# Fitting a minibinder to a GSKIP domain, mutant by mutant

The surface this binder covers is one face of a helix, together with the loops and strand edges beside it, on a GSKIP domain-containing protein from Flavobacteriales. It mixes hydrophobic side chains with polar and charged ones.

Target sequence: MRWIENIPNKNFTINVYRHQEHYILKFEAGPMEQTYKIPMGLRPDLEAATQILTPEFLEEVRLQFNSMYLSLKKELDKS

Starting 84-residue minibinder: SSEIVRRLRRLKEQQVNFFRSLVEDLEEDEELFEELIEAAEEAAEEIFSTFASIASRMSARDAERRFSNAMFAPFMELTELAEQ

Co-folded model of the target and the binder:
Amino acid sequence: MRWIENIPNKNFTINVYRHQEHYILKFEAGPMEQTYKIPMGLRPDLEAATQILTPEFLEEVRLQFNSMYLSLKKELDKS
Amino acid sequence: SSEIVRRLRRLKEQQVNFFRSLVEDLEEDEELFEELIEAAEEAAEEIFSTFASIASRMSARDAERRFSNAMFAPFMELTELAEQ
């Protein structure tokens, strides 16, 4: 997996990689990660791949991280 | 190591922003909300200072991972208060 760049964001870390005919968008927030593997057949270059990073998509990622965190906390609290 | 410190400071800001976003969805009491955010910022700053002081002893990736791990318990505790 080859690192390409970091994309600045106030809420989470975003890194872009290239691996085996895919662009990999990796989001990190605390104990959680979201990874999106985008076939180059759908997005043939870096610019095309990163165009998915719309404000609307980023808001969905944030909301999913909130839900993931609360679910993890709920399970950890049962102990 | 000044690069590692800059990356840790940005990560601290991102995690506090993430926590603010989370608690904003959970807590309607504005006074309690502000107290929780202040507590989160204090915990984050304290942990940041600890890792910044030893940043030369580890890789940037290790420093970021350890910082994130250290923030988990205080944020969990504060989130519990917000859910009540």

The binder's helix 1 runs from the target's N9–T13 stretch past R62, N66 and L70, while its helix 3 lies along the target's Y69, K73 and L76. Every structure and binding verdict here is computed, and none has been tested by experiment. Each mutant is built from and compared with the incumbent, the best design so far. Mutations always refer to the binder.

## 1. F72L and E80S

In helix 3, F72 packs against the target's P31, Y69, L72 and L76. E80 forms a salt bridge with target K73 but sits near the like-charged D77. Is this pair worth keeping?

Result: Yes, predicted binding improves, and this becomes the incumbent. The leucine only grazes the target, while serine hydrogen-bonds to K73. Relief from repulsion by D77 may explain the gain, though neither mutation is tested alone.

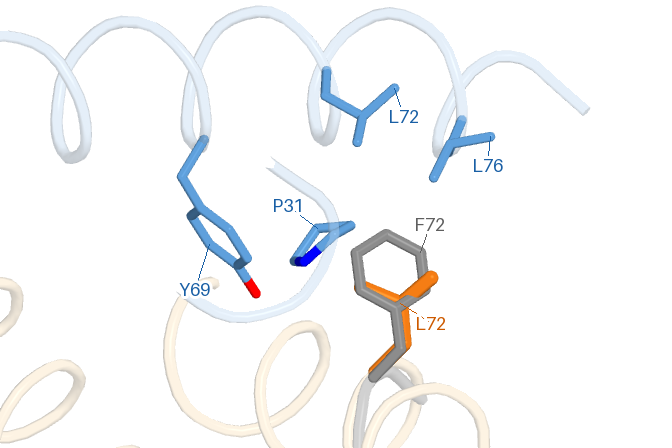
F72L beside target P31, Y69, L72 and L76, with the old side chain gray, the new one orange and target residues blue. Throughout, dashed lines are the polar contacts of just the one model drawn; some don't hold up in repeat predictions, and the text doesn't count them.

## 2. S80V

The hydroxyl of S80 hydrogen-bonds to target K73. Does valine here make a better binder?

Result: No, a far worse one by prediction. The mutant finds no reliable pose. Valine cannot make that hydrogen bond, and its branched hydrocarbon probably suits this charged spot poorly.

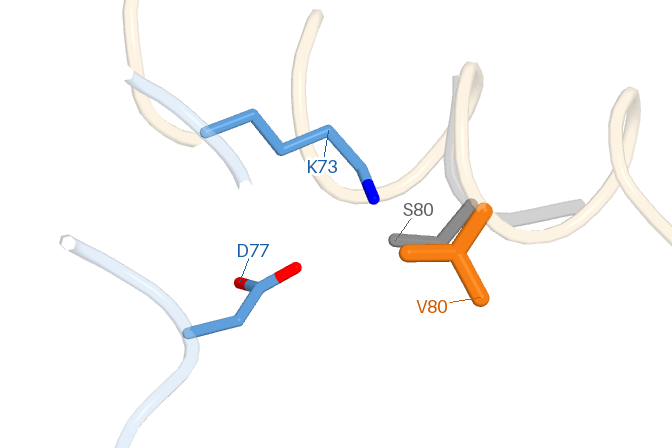
S80V near target K73 and D77.

## 3. L26E, R66A and F75P

L26 in helix 1 rests on target L70. In helix 3, R66 has no steady partner and F75 brushes target Y69. Would this be a stronger or weaker candidate?

Result: Far weaker, it seems, with no dependable pose predicted. Glutamate puts charge at a hydrophobic contact and proline tends to break helices, so either could be responsible.

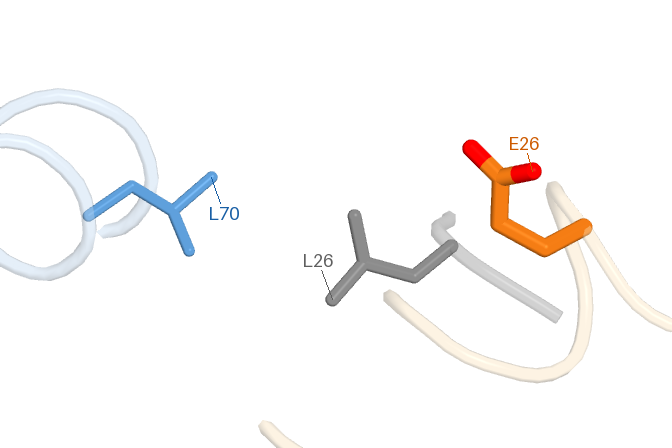
L26E, laid onto the earlier design's pose, beside target L70.

## 4. F18Y and E83R

F18 in helix 1 nestles among the target's A29, M32, F65 and Y69. E83, near the end of helix 3, pairs with target K73. Are these mutations worth adopting?

Result: Not especially; predicted binding barely changes, so the incumbent stays. Tyrosine keeps M32 and F65 and adds hydrogen bonds to N66 and the target backbone, while arginine finds no lasting contact. Gains and losses may cancel.

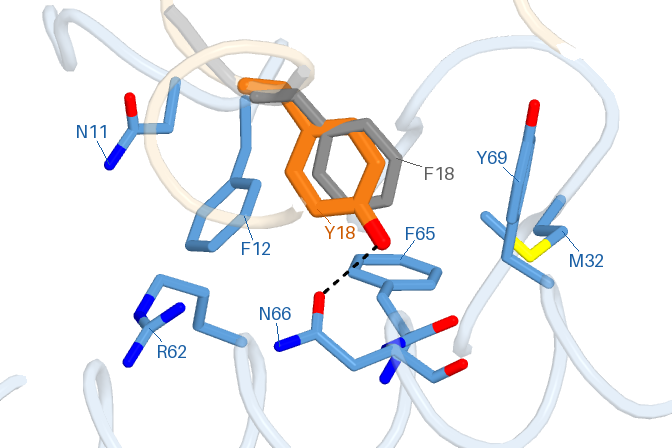
F18Y among target residues including M32, F65, N66 and Y69.

## 5. S21V

S21 in helix 1 both packs against and hydrogen-bonds to target R62. Does valine improve the binder?

Result: No, it is predicted to be about the same and is not kept. Valine retains the packing without the hydrogen bond, suggesting that this bond is dispensable.

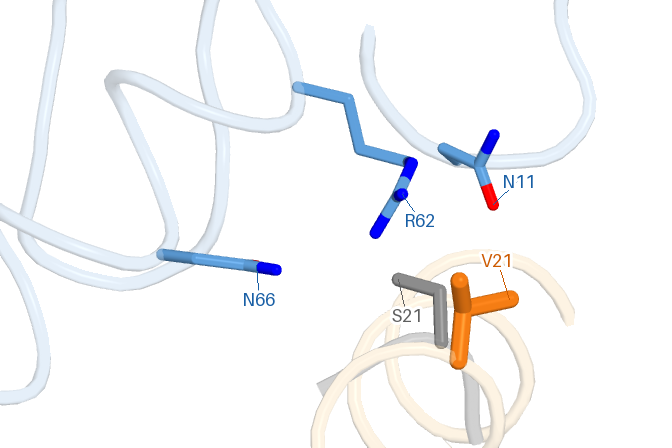
S21V near target N11, R62 and N66.

## 6. Q14T and D25E

In helix 1, Q14 touches target K10 and hydrogen-bonds to T13 and the backbone of N9 and F12. D25 forms a salt bridge with target R62 and a hydrogen bond with N66. Stronger candidate or weaker?

Result: Stronger, the prediction says, and both mutations join the incumbent. Threonine trades the hydrogen bonds for packing on N11 and F12, while glutamate keeps both of aspartate's partners. A shorter residue may fit the loop better, or a longer acid may reach more comfortably.

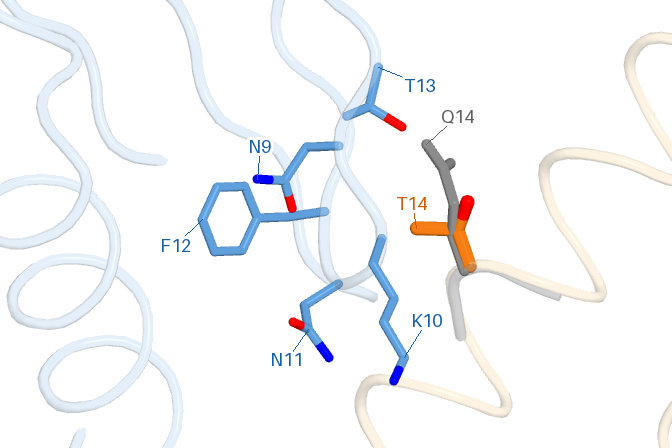
Q14T against target N9, K10, N11, F12 and T13.

## 7. L72F, F75M and M76Y

Along helix 3, the binder's L72 grazes target P31 and L76, and F75 has a backbone hydrogen bond with target Y69. So does M76, which also packs on target K73 and L76. Are these mutations worth keeping?

Result: Yes, modelled binding improves, and all three carry forward. The restored phenylalanine packs on P31 and L76, while methionine only skims Y69. Tyrosine covers K73 and L76 and hydrogen-bonds to D77. A ring tipped with a hydroxyl plausibly suits this part-greasy, part-charged patch, but the credit cannot be divided.

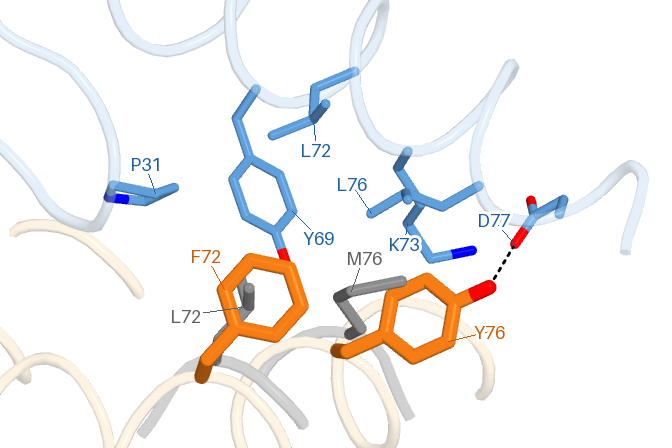
M76Y and L72F with target P31, Y69, L72, K73, L76 and D77.

## 8. D62N

The binder's D62, in helix 3, makes no steady contact with the target. Does neutralizing it make a better binder?

Result: No, the prediction is far worse, with no convincing pose. The contacts do not explain this. The aspartate may support the binder's own fold.

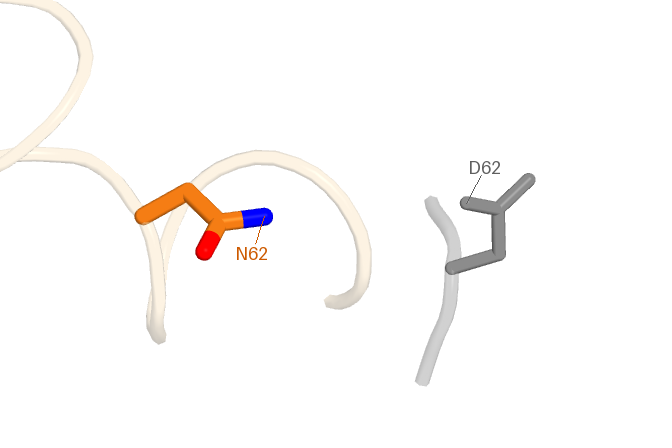
D62N, laid onto the earlier design's pose, with no target residue close enough to draw.

## 9. N17A and Y76A

N17 in helix 1 packs on target K10 and makes backbone hydrogen bonds with K10 and N11. Y76 spans target K73, L76 and D77. Would two alanines strengthen or weaken the candidate?

Result: They weaken it greatly in the model. A17 still touches K10 but loses the hydrogen bond to it, and A76 scarcely reaches Y69 and K73. The lost ring is a likely contributor.

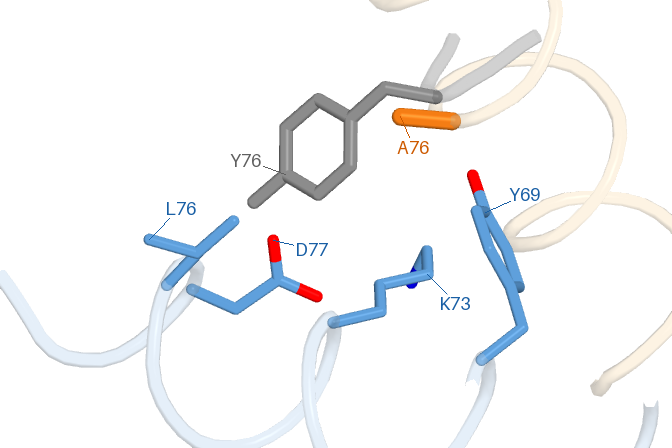
Y76A facing target Y69, K73, L76 and D77.

## 10. N17E and S21K

N17 holds the target's K10–N11 loop, and S21 now hydrogen-bonds to target R62 and N66. Are charges worth adopting here?

Result: No, predicted binding declines sharply. The new residues still pack on K10 and R62, but their hydrogen bonds are gone. Since valine was tolerated at 21, likelier causes are lysine's length and charge beside R62, or the loss of asparagine.

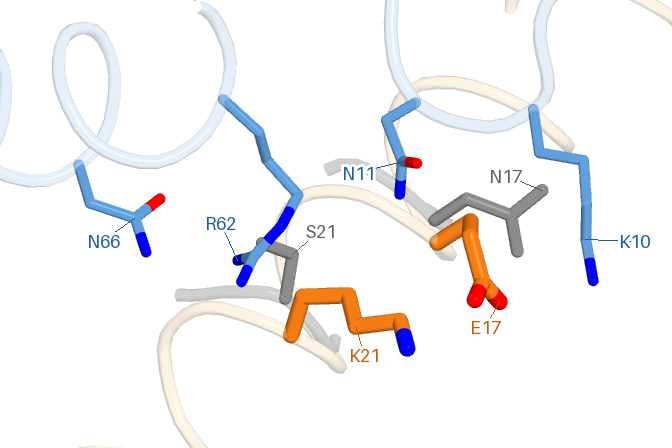
S21K and N17E near target K10, N11, R62 and N66.

## 11. Y76M and S80E

Y76 packs on target K73 and L76 and bonds to D77, while S80 bonds to K73. Does restoring the starting residues make a better binder?

Result: No, a much worse one as computed. Methionine packs only on L76, and glutamate hardly meets K73. The grip around that lysine appears to matter, though the two losses cannot be separated.

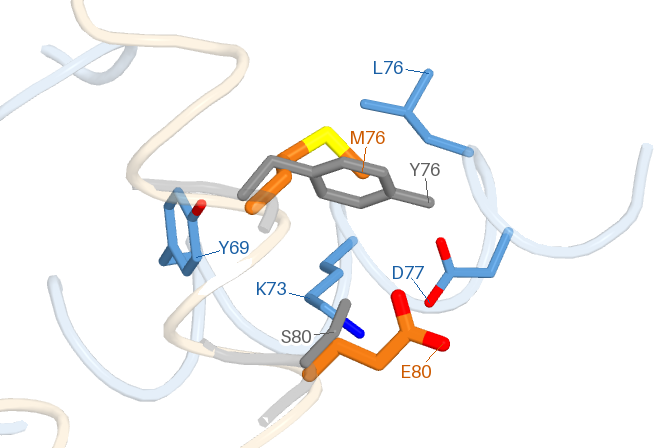
Y76M and S80E with target Y69, K73, L76 and D77.

## 12. T79V

T79 in helix 3 packs against target Y69 and K73. Would valine give a stronger or weaker candidate?

Result: Stronger, by prediction, and it becomes the incumbent. Valine keeps the same partners and nearly the same shape, with a methyl replacing the hydroxyl. That probably suits a spot between an aromatic ring and lysine's hydrocarbon stem.

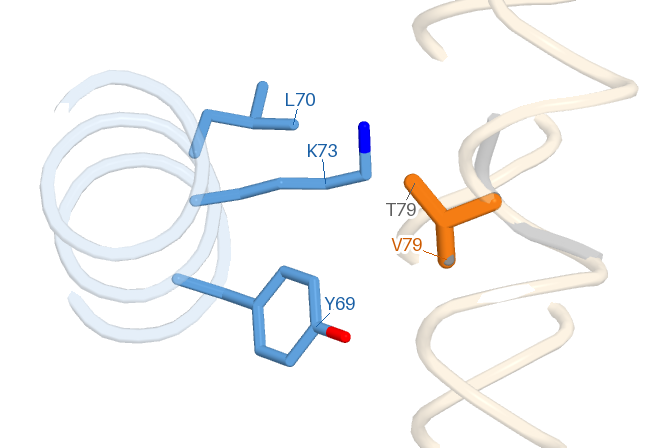
T79V against target Y69, L70 and K73.

## 13. N17P and Y76D

N17 packs on target K10 and bonds to its backbone. Y76 lies over target K73 and L76 and bonds to D77. Is this pair worth keeping?

Result: No, expected binding falls steeply. Proline barely reaches the loop and may distort helix 1, whose T14 shifts from target N11 and F12 to E28 and A29. Aspartate gains a salt bridge with K73 and a hydrogen bond to Y69, but abandons L76 and brings negative charge near D77.

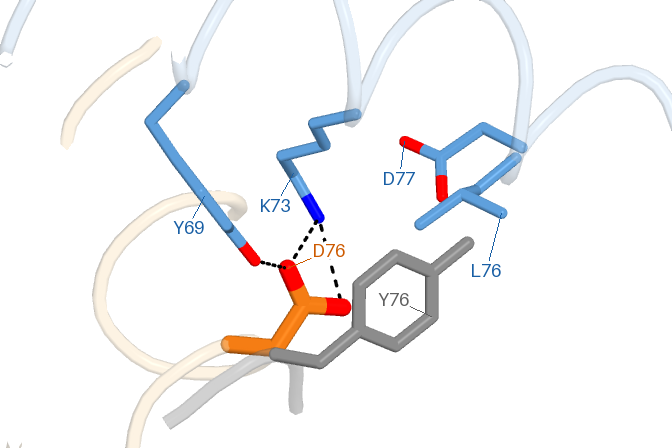
Y76D beside target Y69, K73, L76 and D77.

## 14. R10L, L22Y and E25L

In helix 1, R10 bonds to the backbone of target N9, L22 packs on target N66, Y69 and L70, and E25 touches and bonds to N66. Do these mutations make a better binder?

Result: No, a far worse one in the model. Both leucines forfeit hydrogen bonds. Tyrosine keeps L22's partners, but the binder's L26 loses target L70, hinting that the ring crowds the interface.

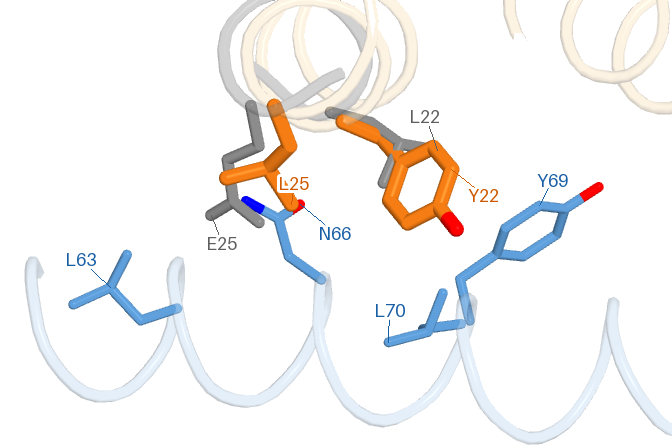
L22Y and E25L near target L63, N66, Y69 and L70.

## 15. L22F

L22 sits among target N66, Y69 and L70. Is phenylalanine alone a stronger or weaker candidate?

Result: Much weaker, as predicted here. The ring touches the same residues, but the binder's F18 loses target G30 and Y69, and S21 stops packing on R62. As with tyrosine, extra bulk seems to displace neighbors.

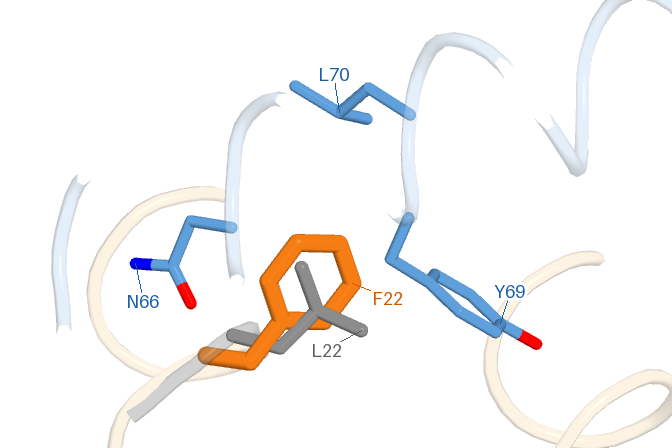
L22F against target N66, Y69 and L70.

## 16. R10G and Y76W

R10 bonds to the backbone of target N9, and Y76 engages target K73, L76 and D77. Are these mutations worth adopting?

Result: Not especially; computed binding holds about level, and the incumbent stays. Glycine loses contact, while tryptophan gives up D77 but packs on target Y69, L72, K73 and L76. Broader packing may offset the missing hydrogen bonds.

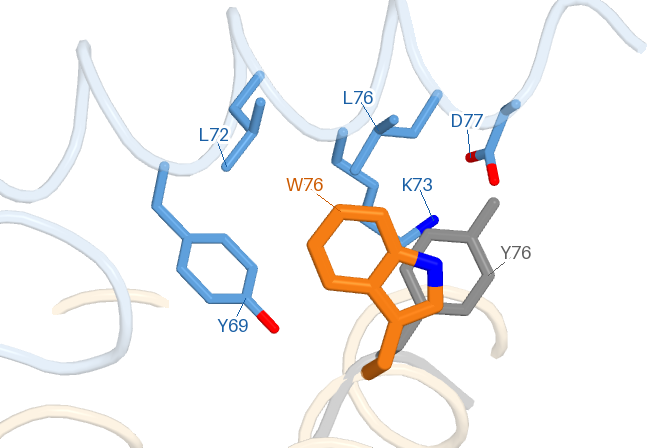
Y76W over target Y69, L72, K73, L76 and D77.

## 17. R61L and V79W

In helix 3, R61 has no steady partner, and V79 packs on target Y69 and K73. Does this pair make a better binder?

Result: No, it is predicted to be far worse. Leucine just brushes target Y17. Tryptophan adds target L70, but the binder's L22 loses that contact and S21 loosens. The large ring may wedge helix 1 away, though R61L could contribute.

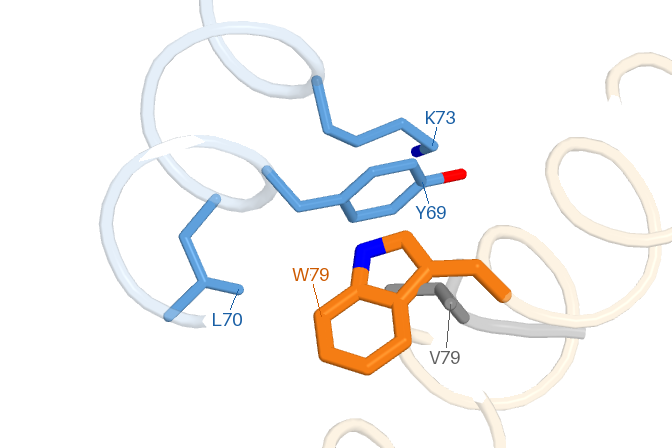
V79W against target Y69, L70 and K73.

## What this target wants

The best design is mutant 12, which carries Q14T, D25E, F75M, M76Y, T79V and E80S. Its modelled interface is confident, and its predicted binding is far better than the starting design's.

Final sequence: SSEIVRRLRRLKETQVNFFRSLVEELEEDEELFEELIEAAEEAAEEIFSTFASIASRMSARDAERRFSNAMFAPMYELVSLAEQ

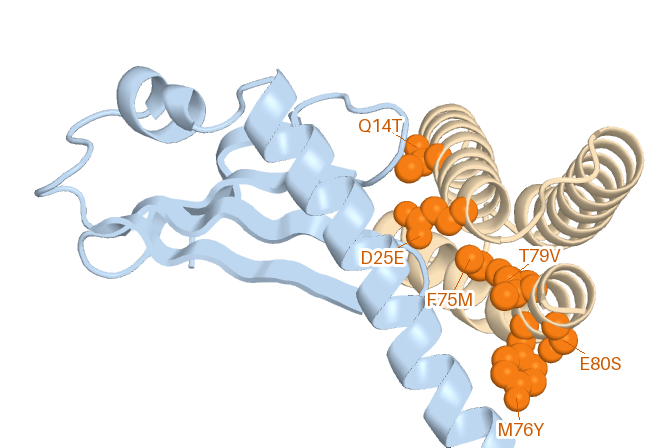
The final complex, with the target pale blue, the binder pale orange and side chains that differ from the start as orange spheres.

The predictions favor a carefully sized hydrophobic center around target Y69. That means an aromatic at binder position 18, leucine at 22 and valine at 79, flanked by L26 on target L70 and F72 on target P31. Position 76 does best with a large aromatic, tyrosine or apparently tryptophan, covering target K73 and L76.

At the rim, they favor serine at 80 for target K73, a small residue at 21, and T14 together with E25. Asparagine at 17 looks worth keeping for the K10 loop, although it was only ever replaced alongside other mutations.

The models argue most clearly against a ring at 22, valine at 80 and asparagine at 62, even though D62 has no steady target contact. Less certainly, they discourage helix prolines, tryptophan at 79, charge at 26, lysine at 21 and acids near target D77 at positions 76 and 80.